# Editing an antibody Fv against a DUF3850 domain-containing protein

The starting design is an antibody Fv whose two chains sit across the strands and a neighbouring loop of a DUF3850 domain-containing protein. All structures and outcomes here are computed predictions, untested by experiment.

Starting design: VH: QVQLQQWGAGLLKPSETLSLTCGVYGELFSRDHLSWVRQPPGKRLEWIGEILNLRFVNYHPSLKSRVTISLDMSKNQFSLNLTSVTAADTAVYFCARLDQDGTLEDWPWGQGTLVTVSS VL: DIQMTQSPSFVSASVGDRVTITCRASQGISKFLAWYQQKPGKAPKLVIYAASNLQSGVPSRFSGSGSGTEFTLTISSLQPEDFATYYCQHDGRYTSFGQGTKLEIK

Target: MSNTVHKKILPEYFDLVKKGIKKFELRKDEDDIQVNDFLVLDEWNGKEYTGRYVAEQVVYVLRNASQYGLMEGYCIIGFY

Computed backbone of the complex, before any changes:
């Protein structure tokens, strides 16, 4: 059972994800995102959605890593 | 260069399920929008929905309860099922690979399939 | 949903004329608008992508411009083969097509 999590993304980072260069997102862990969920990144230019989006299937989530410098309550979401 | 070819039954009775298949000949791109679009006689193009990488689907809200789009990676095919058809679903149906920004070299469309739902 | 509104719905013009078609988006879509040409019984063909980029194999008499909410397609010198219906399209959260502009030759 997969869930879908939506997040805004600025244009420069959107382009990197779409090209397959940027394969992760650092976010507050407010949605309990899990491996095999979809992360939908909606391009937001600071004023409005541009309409572009990408959907990525989550393959890894780093949590509880404050000993490595990850701020408490944040996660790193990996995708292909 | 990618080519799309589509097939499926073109004559239906009310309440039947429309089933169309689109074959993709060439390289599938993981972030492409593999879409179904229809055009009722004499009317504008209407987007039905799409399937993206790893089977993420996005359907037009007005059709979401009746539509299923699926991808068969082993056959390089994606399909459309539309349940409980009525005369209002009579249209030419196209499959297409669309792009939001021109990253793709081409934006191929299938040849179209006329689907007629008898009254 | 982003709605696309084309004007005019119908153009009657002669070979050699300059024709301009306008598309308005209900909200800003940056440059992410395409123009398609469709002839009867055929699938649409892409003419312009990302507002102003000419698709490979499309004659240079076609051009596009605009960003944000206002976009235009221009044919600088109409040819007989340009008789068709033209659609603007935005592929976003939900893909939207304009209602079309039918271009007839006088």
């Amino acid at each position: 059972m997969s869930n879908t999590v939506h997040k805004k993304i600025l244009p420069e980072y959107f382009d990197l994800v779409k090209k397959g260069i940027k394969k992760f997102e650092l976010r507050k862990d407010e949605d309990d995102i899990q491996v095999n969920d979809f992360l939908v990144l909606d391009e937001w230019n600071g004023k409005e959605y541009t309409g572009r989006y990408v959907a990525e299937q989550v393959v890894y989530v780093l949590r509880n890593a404050s000993q490595y410098g990850l701020m408490e309550g944040y996660c790193i979401i990996g995708f292909y | 260069q990618v080519q799309l070819q589509q097939w499926g039954a073109g004559l239906l009775k009310p309440s039947e399920t429309l089933s169309l298949t689109c074959g993709v000949y060439g390289e599938l791109f993981s972030r492409d929008h593999l879409s179904w679009v229809r055009q009722p006689p004499g009317k504008r193009l209407e987007w039905i929905g799409e399937i993206l990488n790893l089977r993420f689907v996005n359907y037009h809200p007005s059709l979401k309860s009746r539509v299923t789009i699926s991808l068969d990676m082993s056959k390089n095919q994606f399909s459309l099922n539309l349940t409980s058809v009525t005369a209002a679903d009579t249209a030419v149906y196209f499959c297409a690979r669309l792009d939001q920004d021109g990253t793709l070299e081409d934006w191929p469309w299938g040849q179209g399939t006329l689907v007629t739902v008898s009254s | 949903d982003i709605q696309m509104t084309q004007s005019p719905s119908f153009v009657s013009a002669s070979v050699g004329d300059r024709v301009t078609i306008t598309c308005r988006a209900s909200q800003g879509i940056s440059k992410f608008l395409a123009w398609y040409q469709q002839k009867p019984g055929k699938a649409p063909k892409l003419v312009i992508y990302a507002a102003s980029n000419l698709q490979s194999g499309v004659p240079s008499r076609f051009s596009g411009s605009g960003s944000g909410t206002e976009f235009t397609l221009t044919i600088s010198s109409l040819q007989p083969e340009d008789f068709a219906t033209y659609y603007c399209q935005h592929d976003g959260r939900y893909t939207s097509f304009g209602q079309g502009t039918k271009l007839e030759i006088k």

Numbering runs sequentially along each chain, not by an antibody scheme. Heavy-chain H33, E50 and N58 surround target Y53, while heavy-chain F56 covers a hydrophobic patch on the strands. Heavy-chain D99 and D101 form salt bridges with target K18, and the light chain follows the target loop from E48 to R52. Each candidate is made from the parent, the best design so far, and compared with it.

## 1. Heavy-chain 53, 56 and 101

Q: What does heavy-chain N53->Y + F56->M + D101->S do? N53 grazes target F38 and E56, F56 covers target F38, V40 and A55, and D101 forms salt bridges with target K18 and R52.

A: Predicted affinity decreases, and the parent stays. The candidate cannot be placed reliably on the target. Losing aromatic packing or charge pairing could be responsible.

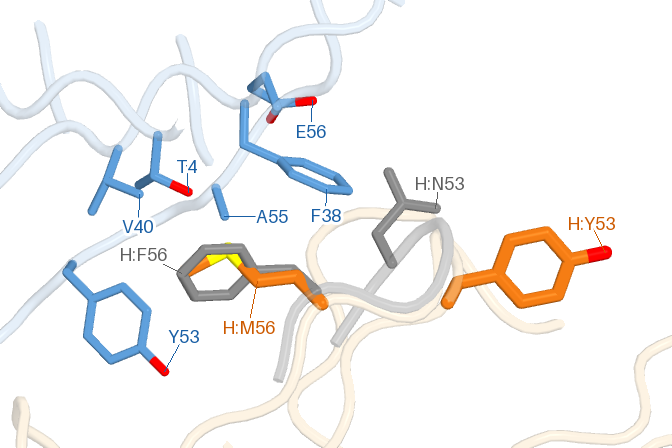
Heavy-chain F56->M + N53->Y near target F38, V40 and E56, with old side chains gray, new ones orange and target residues blue. The close-ups each come from a single predicted structure, whose polar contacts are dashed; the text follows the consensus of the predictions, so the two can differ.

## 2. Heavy-chain 99 and 101, light-chain 32

Q: How does heavy-chain D99->V + D101->L + light-chain F32->Q fare? Both aspartates pair with target K18, D101 also pairs with target R52, and F32 rests against target T50 and R52.

A: The parent is kept, as predicted affinity decreases. No dependable pose emerges. Valine and leucine cannot form salt bridges, and glutamine lacks a ring, so several losses may add up.

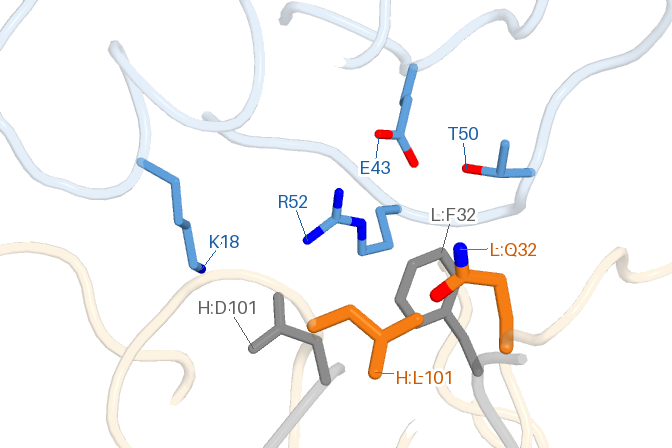
Heavy-chain D101->L + light-chain F32->Q near target K18, T50 and R52.

## 3. Light-chain 28

Q: Light-chain G28 hydrogen-bonds to target E48 through its backbone. What follows from G28->N?

A: Predicted affinity is about unchanged, and the parent stays. Asparagine keeps that bond and adds packing and another hydrogen bond with target E48. These may only repay the cost of taking polar groups out of water.

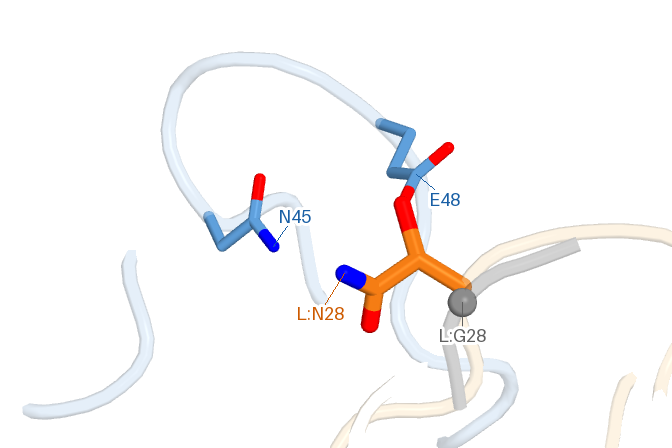
Light-chain G28->N near target N45 and E48.

## 4. Heavy-chain 52, light-chain 30 and 32

Q: What happens with heavy-chain L52->N + light-chain S30->D + F32->Y? L52 skims target Y53 and A55, S30 has no lasting contact, and F32 lies against target T50 and R52.

A: Predicted affinity increases, making this the parent. N52 hydrogen-bonds to the backbone of target A55, D30 meets target T50, and Y32 keeps the ring's packing while hydrogen-bonding to target R52. Together, these gains may outweigh the bonds that heavy-chain N58 and Q100 lose to target Y53.

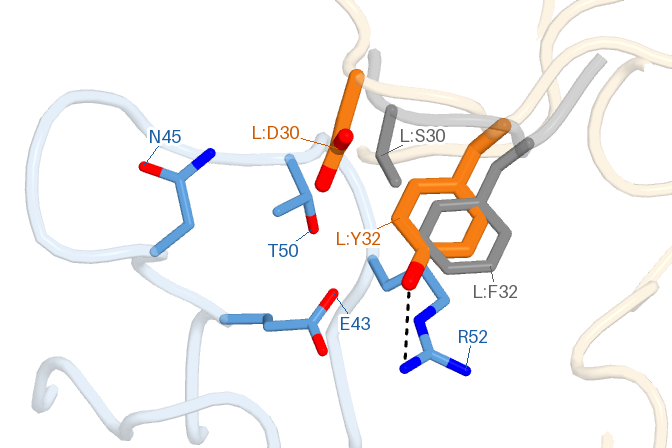
Light-chain F32->Y + S30->D near target N45, T50 and R52.

## 5. Light-chain 93

Q: Light-chain R93 makes a salt bridge with target D42 and a backbone-to-backbone hydrogen bond with target G51. How does R93->Y compare?

A: The edit increases predicted affinity and is carried forward. Tyrosine gives up both interactions to lie against target H6, V40 and Y53. This partly hydrophobic surface probably suits a ring better than a flexible, charged side chain.

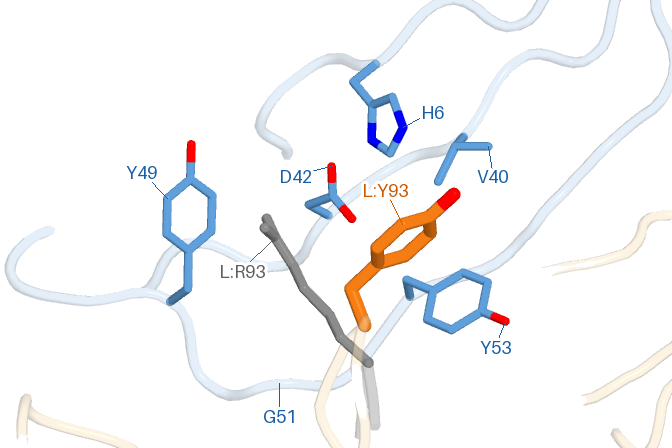
Light-chain R93->Y near target H6, V40, D42 and Y53.

## 6. Light-chain 93 again

Q: What does light-chain Y93->A do, given that the tyrosine touches target H6, V40 and Y53?

A: Predicted affinity decreases, so tyrosine stays. Alanine recovers the backbone bond to target G51 but loses the packing. Arginine and alanine both make that bond and both trail tyrosine, suggesting that the ring's contacts matter more.

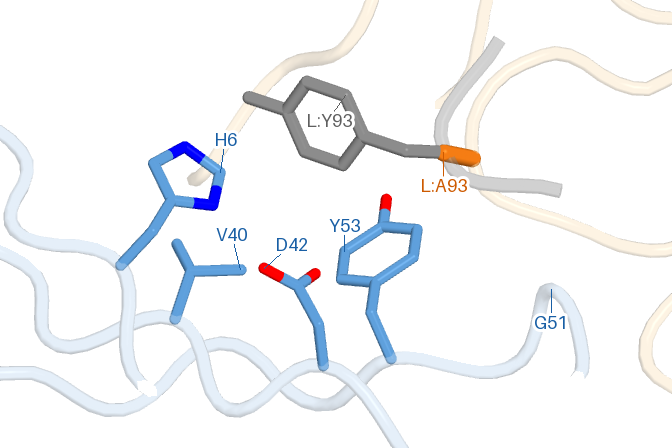
Light-chain Y93->A near target H6, V40, G51 and Y53.

## 7. Heavy-chain 31 and 58, light-chain 28

Q: What comes of heavy-chain R31->H + N58->M + light-chain G28->H? R31 forms a salt bridge with target E56, N58 brushes target Y53, and G28 grazes target E48 and Y49.

A: This set decreases predicted affinity and is dropped. H31 and H28 touch and hydrogen-bond to target E56 and E48 respectively, and M58 rests on target Y53. That may not offset losing R31's salt bridge and heavy-chain H33's packing against target Y53.

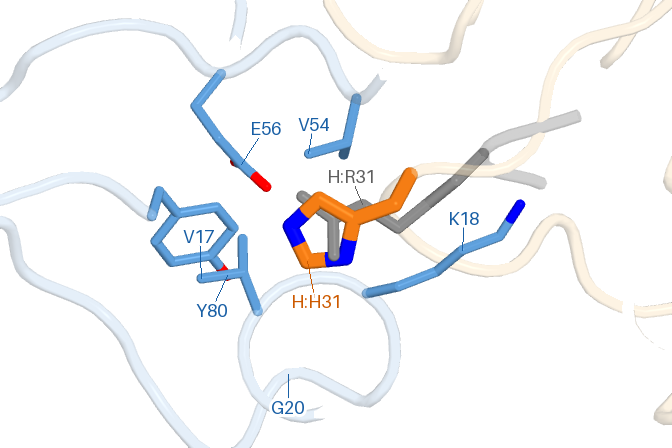
Heavy-chain R31->H near target V54, E56 and Y80.

## 8. Heavy-chain 54, 56 and 101

Q: How does heavy-chain L54->H + F56->V + D101->E fare? L54 lightly touches the strands around target E56, F56 covers target T4, F38, V40, Y53 and A55, and D101 pairs with target K18.

A: Predicted affinity decreases sharply, and the parent stays. The pose is uncertain. Valine may be too small for the hydrophobic patch, though either other edit could contribute.

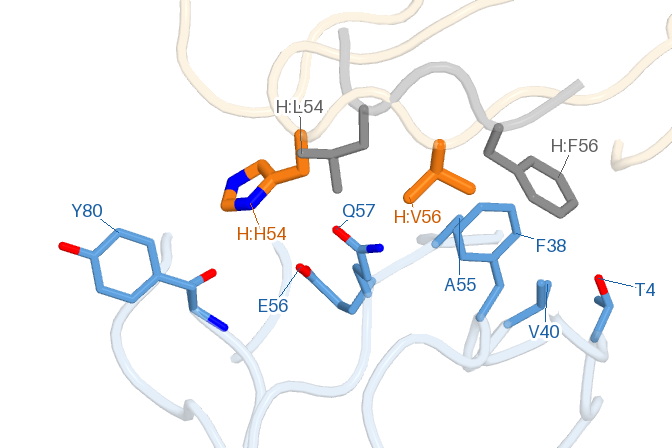
Heavy-chain F56->V + L54->H near target F38, V40, A55 and E56.

## 9. Heavy-chain 33 and 102, light-chain 91

Q: What follows from heavy-chain H33->R + G102->P + light-chain D91->A? H33 touches and hydrogen-bonds to target Y53, G102 has no persistent contact, and D91 skims target G51.

A: Predicted affinity increases, and all three edits enter the parent. R33 lies against target Y53, P102 and A91 brush target R52, and heavy-chain D101 regains its salt bridge to that arginine. Proline may stiffen the loop, and alanine may remove a poorly paired charge, but their effects cannot be separated from R33's.

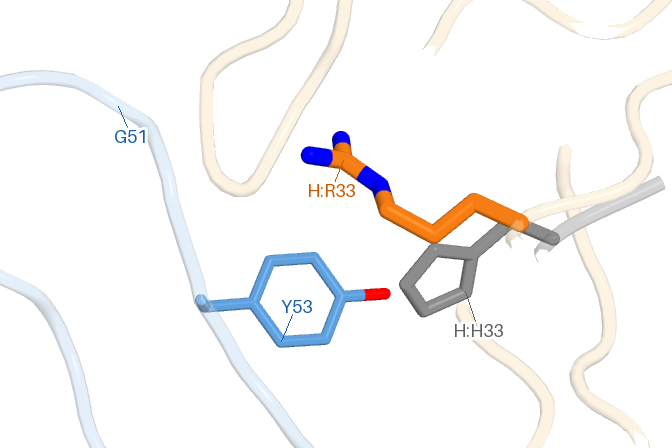
Heavy-chain H33->R near target G51 and Y53.

## 10. Heavy-chain 28 and 107, light-chain 95

Q: What does heavy-chain L28->S + W107->Y + light-chain T95->W do? None of the old residues consistently touches the target.

A: Predicted affinity holds roughly level, and the parent stays. The new residues also make no lasting contact. Heavy-chain Q100 gains packing against target R52, while heavy-chain E50 and D101 lose contacts with target Y53 and K18, respectively. These shifts may balance out.

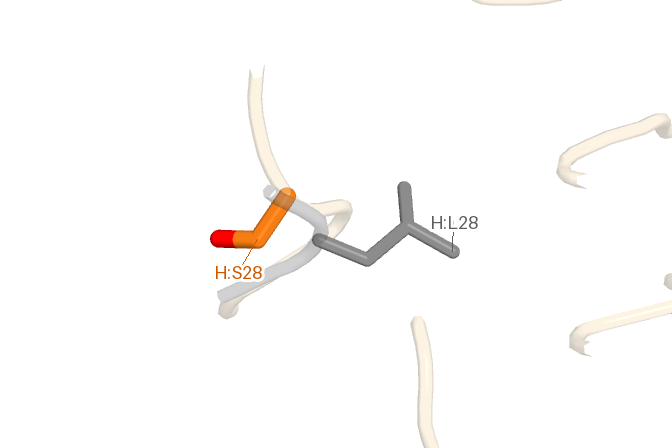
Heavy-chain L28->S, with no target residue close enough to draw.

## 11. Heavy-chain 31 and 100, light-chain 32

Q: How does heavy-chain R31->Y + Q100->D + light-chain Y32->S compare? R31 pairs with target E56 and bonds to target Y80's backbone. Q100 grazes target R52, while Y32 covers target T50 and R52, hydrogen-bonding to the latter.

A: A large decrease in predicted affinity leaves the parent in place. Y31 has no stable contact, D100 only grazes target R52, and S32 just reaches target T50 and G51. Losing anchors on both chains is the likely cost.

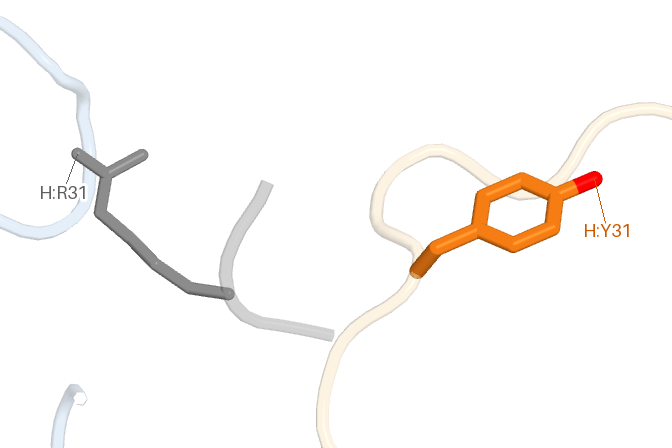
Heavy-chain R31->Y, with the parent laid onto the new pose and no target residue close enough to draw.

## 12. Heavy-chain 101, light-chain 28 and 30

Q: What happens with heavy-chain D101->E + light-chain G28->L + D30->F? D101 pairs with target K18 and R52, and G28 brushes target E48 and Y49. D30 touches target T50 and hydrogen-bonds to target N45 and, through its backbone, target E48.

A: Predicted affinity decreases greatly, so the parent stays. E101 keeps a salt bridge only to target R52, L28 skims target E48, and F30 rests against target E48 and T50 without the hydrogen bonds. Bulky hydrophobic groups may suit this polar loop poorly, though E101 could contribute too.

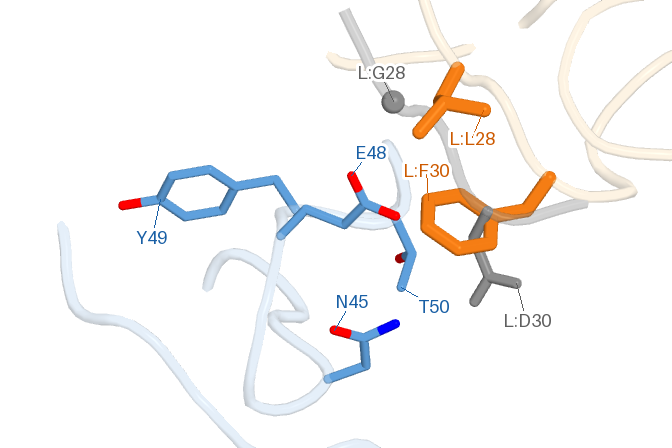
Light-chain D30->F + G28->L near target N45, E48 and T50.

## 13. Heavy-chain 34 and 98, light-chain 95

Q: What comes of heavy-chain L34->W + L98->F + light-chain T95->W? All three old residues lack sustained target contact.

A: The candidate becomes the parent, as predicted affinity increases. The new residues also lack such contact, so any explanation is indirect. Heavy-chain Q100 gains hydrogen bonds to target R52 and the backbone of target Y53, while heavy-chain D101 loses its salt bridges. Larger side chains may reposition the loop from within the antibody.

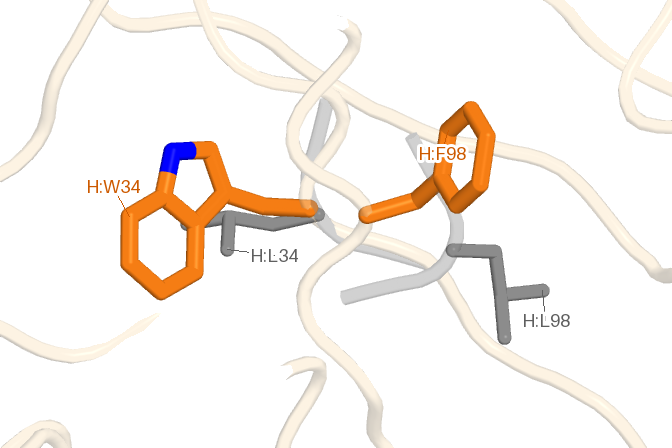
Heavy-chain L34->W + L98->F, with no target residue near enough to show.

## 14. Heavy-chain 31 and 100, light-chain 30

Q: How does heavy-chain R31->Y + Q100->Y + light-chain D30->Y fare? R31 pairs with target E56 and bonds to the target backbone at K18 and Y80. Q100 bonds to target R52 and Y53, and D30 contacts target E48 and T50.

A: Predicted affinity decreases steeply, and the edits are discarded. No trustworthy pose is found. The large rings may disrupt closely fitted polar contacts.

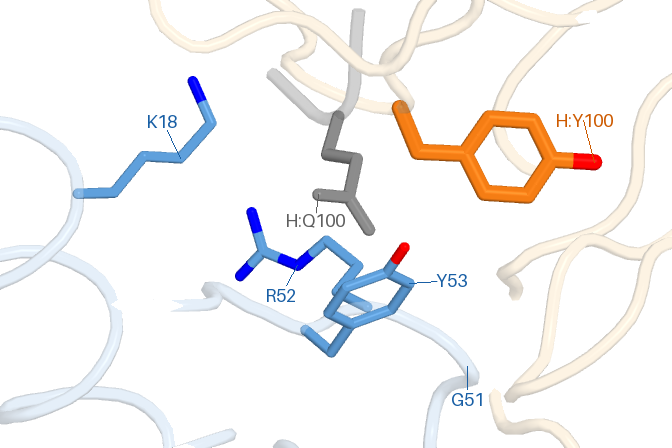
Heavy-chain Q100->Y near target R52 and Y53, with the candidate laid onto the parent's pose.

## 15. Light-chain 30

Q: Light-chain D30 touches target T50 and bonds through its backbone to target E48, whose negative charge lies near its own. What does D30->R do?

A: It greatly decreases predicted affinity, so aspartate stays. The pose is unreliable, leaving the new contacts unknown. Charge alone would favor arginine beside target E48, so size may matter more: serine is tolerated here, whereas every candidate with a large replacement fares badly.

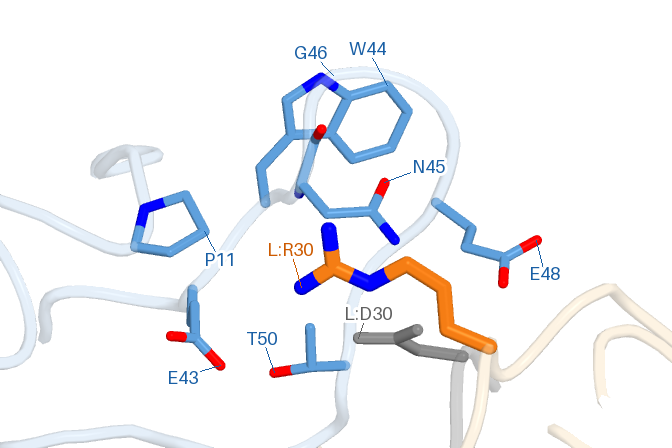
Light-chain D30->R near target N45, E48 and T50, with the candidate laid onto the parent's pose.

## 16. Heavy-chain 55, 99 and 100

Q: What follows from heavy-chain R55->W + D99->W + Q100->N? R55 grazes target F38, D99 pairs with target K18, and Q100 hydrogen-bonds to target R52 and Y53.

A: Predicted affinity decreases by a wide margin, and the parent stays. The candidate has no dependable placement. Added bulk, the removal of D99's charge or asparagine's shorter reach could each play a part.

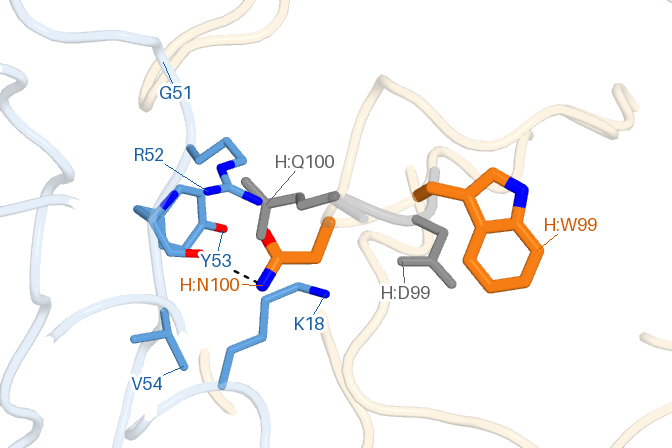
Heavy-chain Q100->N + D99->W near target K18, R52 and Y53.

## The resulting design and what the target wants

Candidate 13 is the best overall, with predicted affinity far above the starting design's and a confidently modelled interface. It carries heavy-chain H33->R + L34->W + L52->N + L98->F + G102->P and light-chain S30->D + F32->Y + D91->A + R93->Y + T95->W.

Final design: VH: QVQLQQWGAGLLKPSETLSLTCGVYGELFSRDRWSWVRQPPGKRLEWIGEINNLRFVNYHPSLKSRVTISLDMSKNQFSLNLTSVTAADTAVYFCARFDQDPTLEDWPWGQGTLVTVSS VL: DIQMTQSPSFVSASVGDRVTITCRASQGIDKYLAWYQQKPGKAPKLVIYAASNLQSGVPSRFSGSGSGTEFTLTISSLQPEDFATYYCQHAGYYWSFGQGTKLEIK

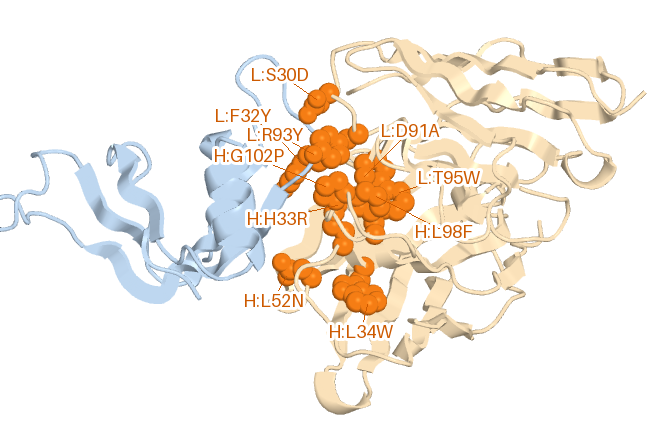
The whole final complex, with the target pale blue, the binder pale orange and side chains that differ from the start as orange spheres.

The predictions favor aromatic rings over the target's strands: light-chain Y93 against target H6 and Y53, and heavy-chain F56 across target F38, V40 and A55. Beside the target loop, they favor a short polar residue at light-chain 30 and a ring at light-chain 32. Single edits support the preferences at light-chain 93 and 30, while the rest are inferred from combined edits and contacts.

Around this packing, the favored design pairs heavy-chain R31 with target E56 and heavy-chain D99 with target K18. Heavy-chain E50 hydrogen-bonds to target Y53, and heavy-chain R33, N52 and Q100 bond to the target backbone. The salt bridges of heavy-chain D101 appear dispensable, although no candidate replacing it improves.

The predictions argue against shrinking the interface rings, putting bulk at light-chain 30, or removing the charges at heavy-chain 31 and 99. An extra hydrogen bond or a nearby opposite charge does not by itself increase predicted affinity, probably because the side chain must also fit.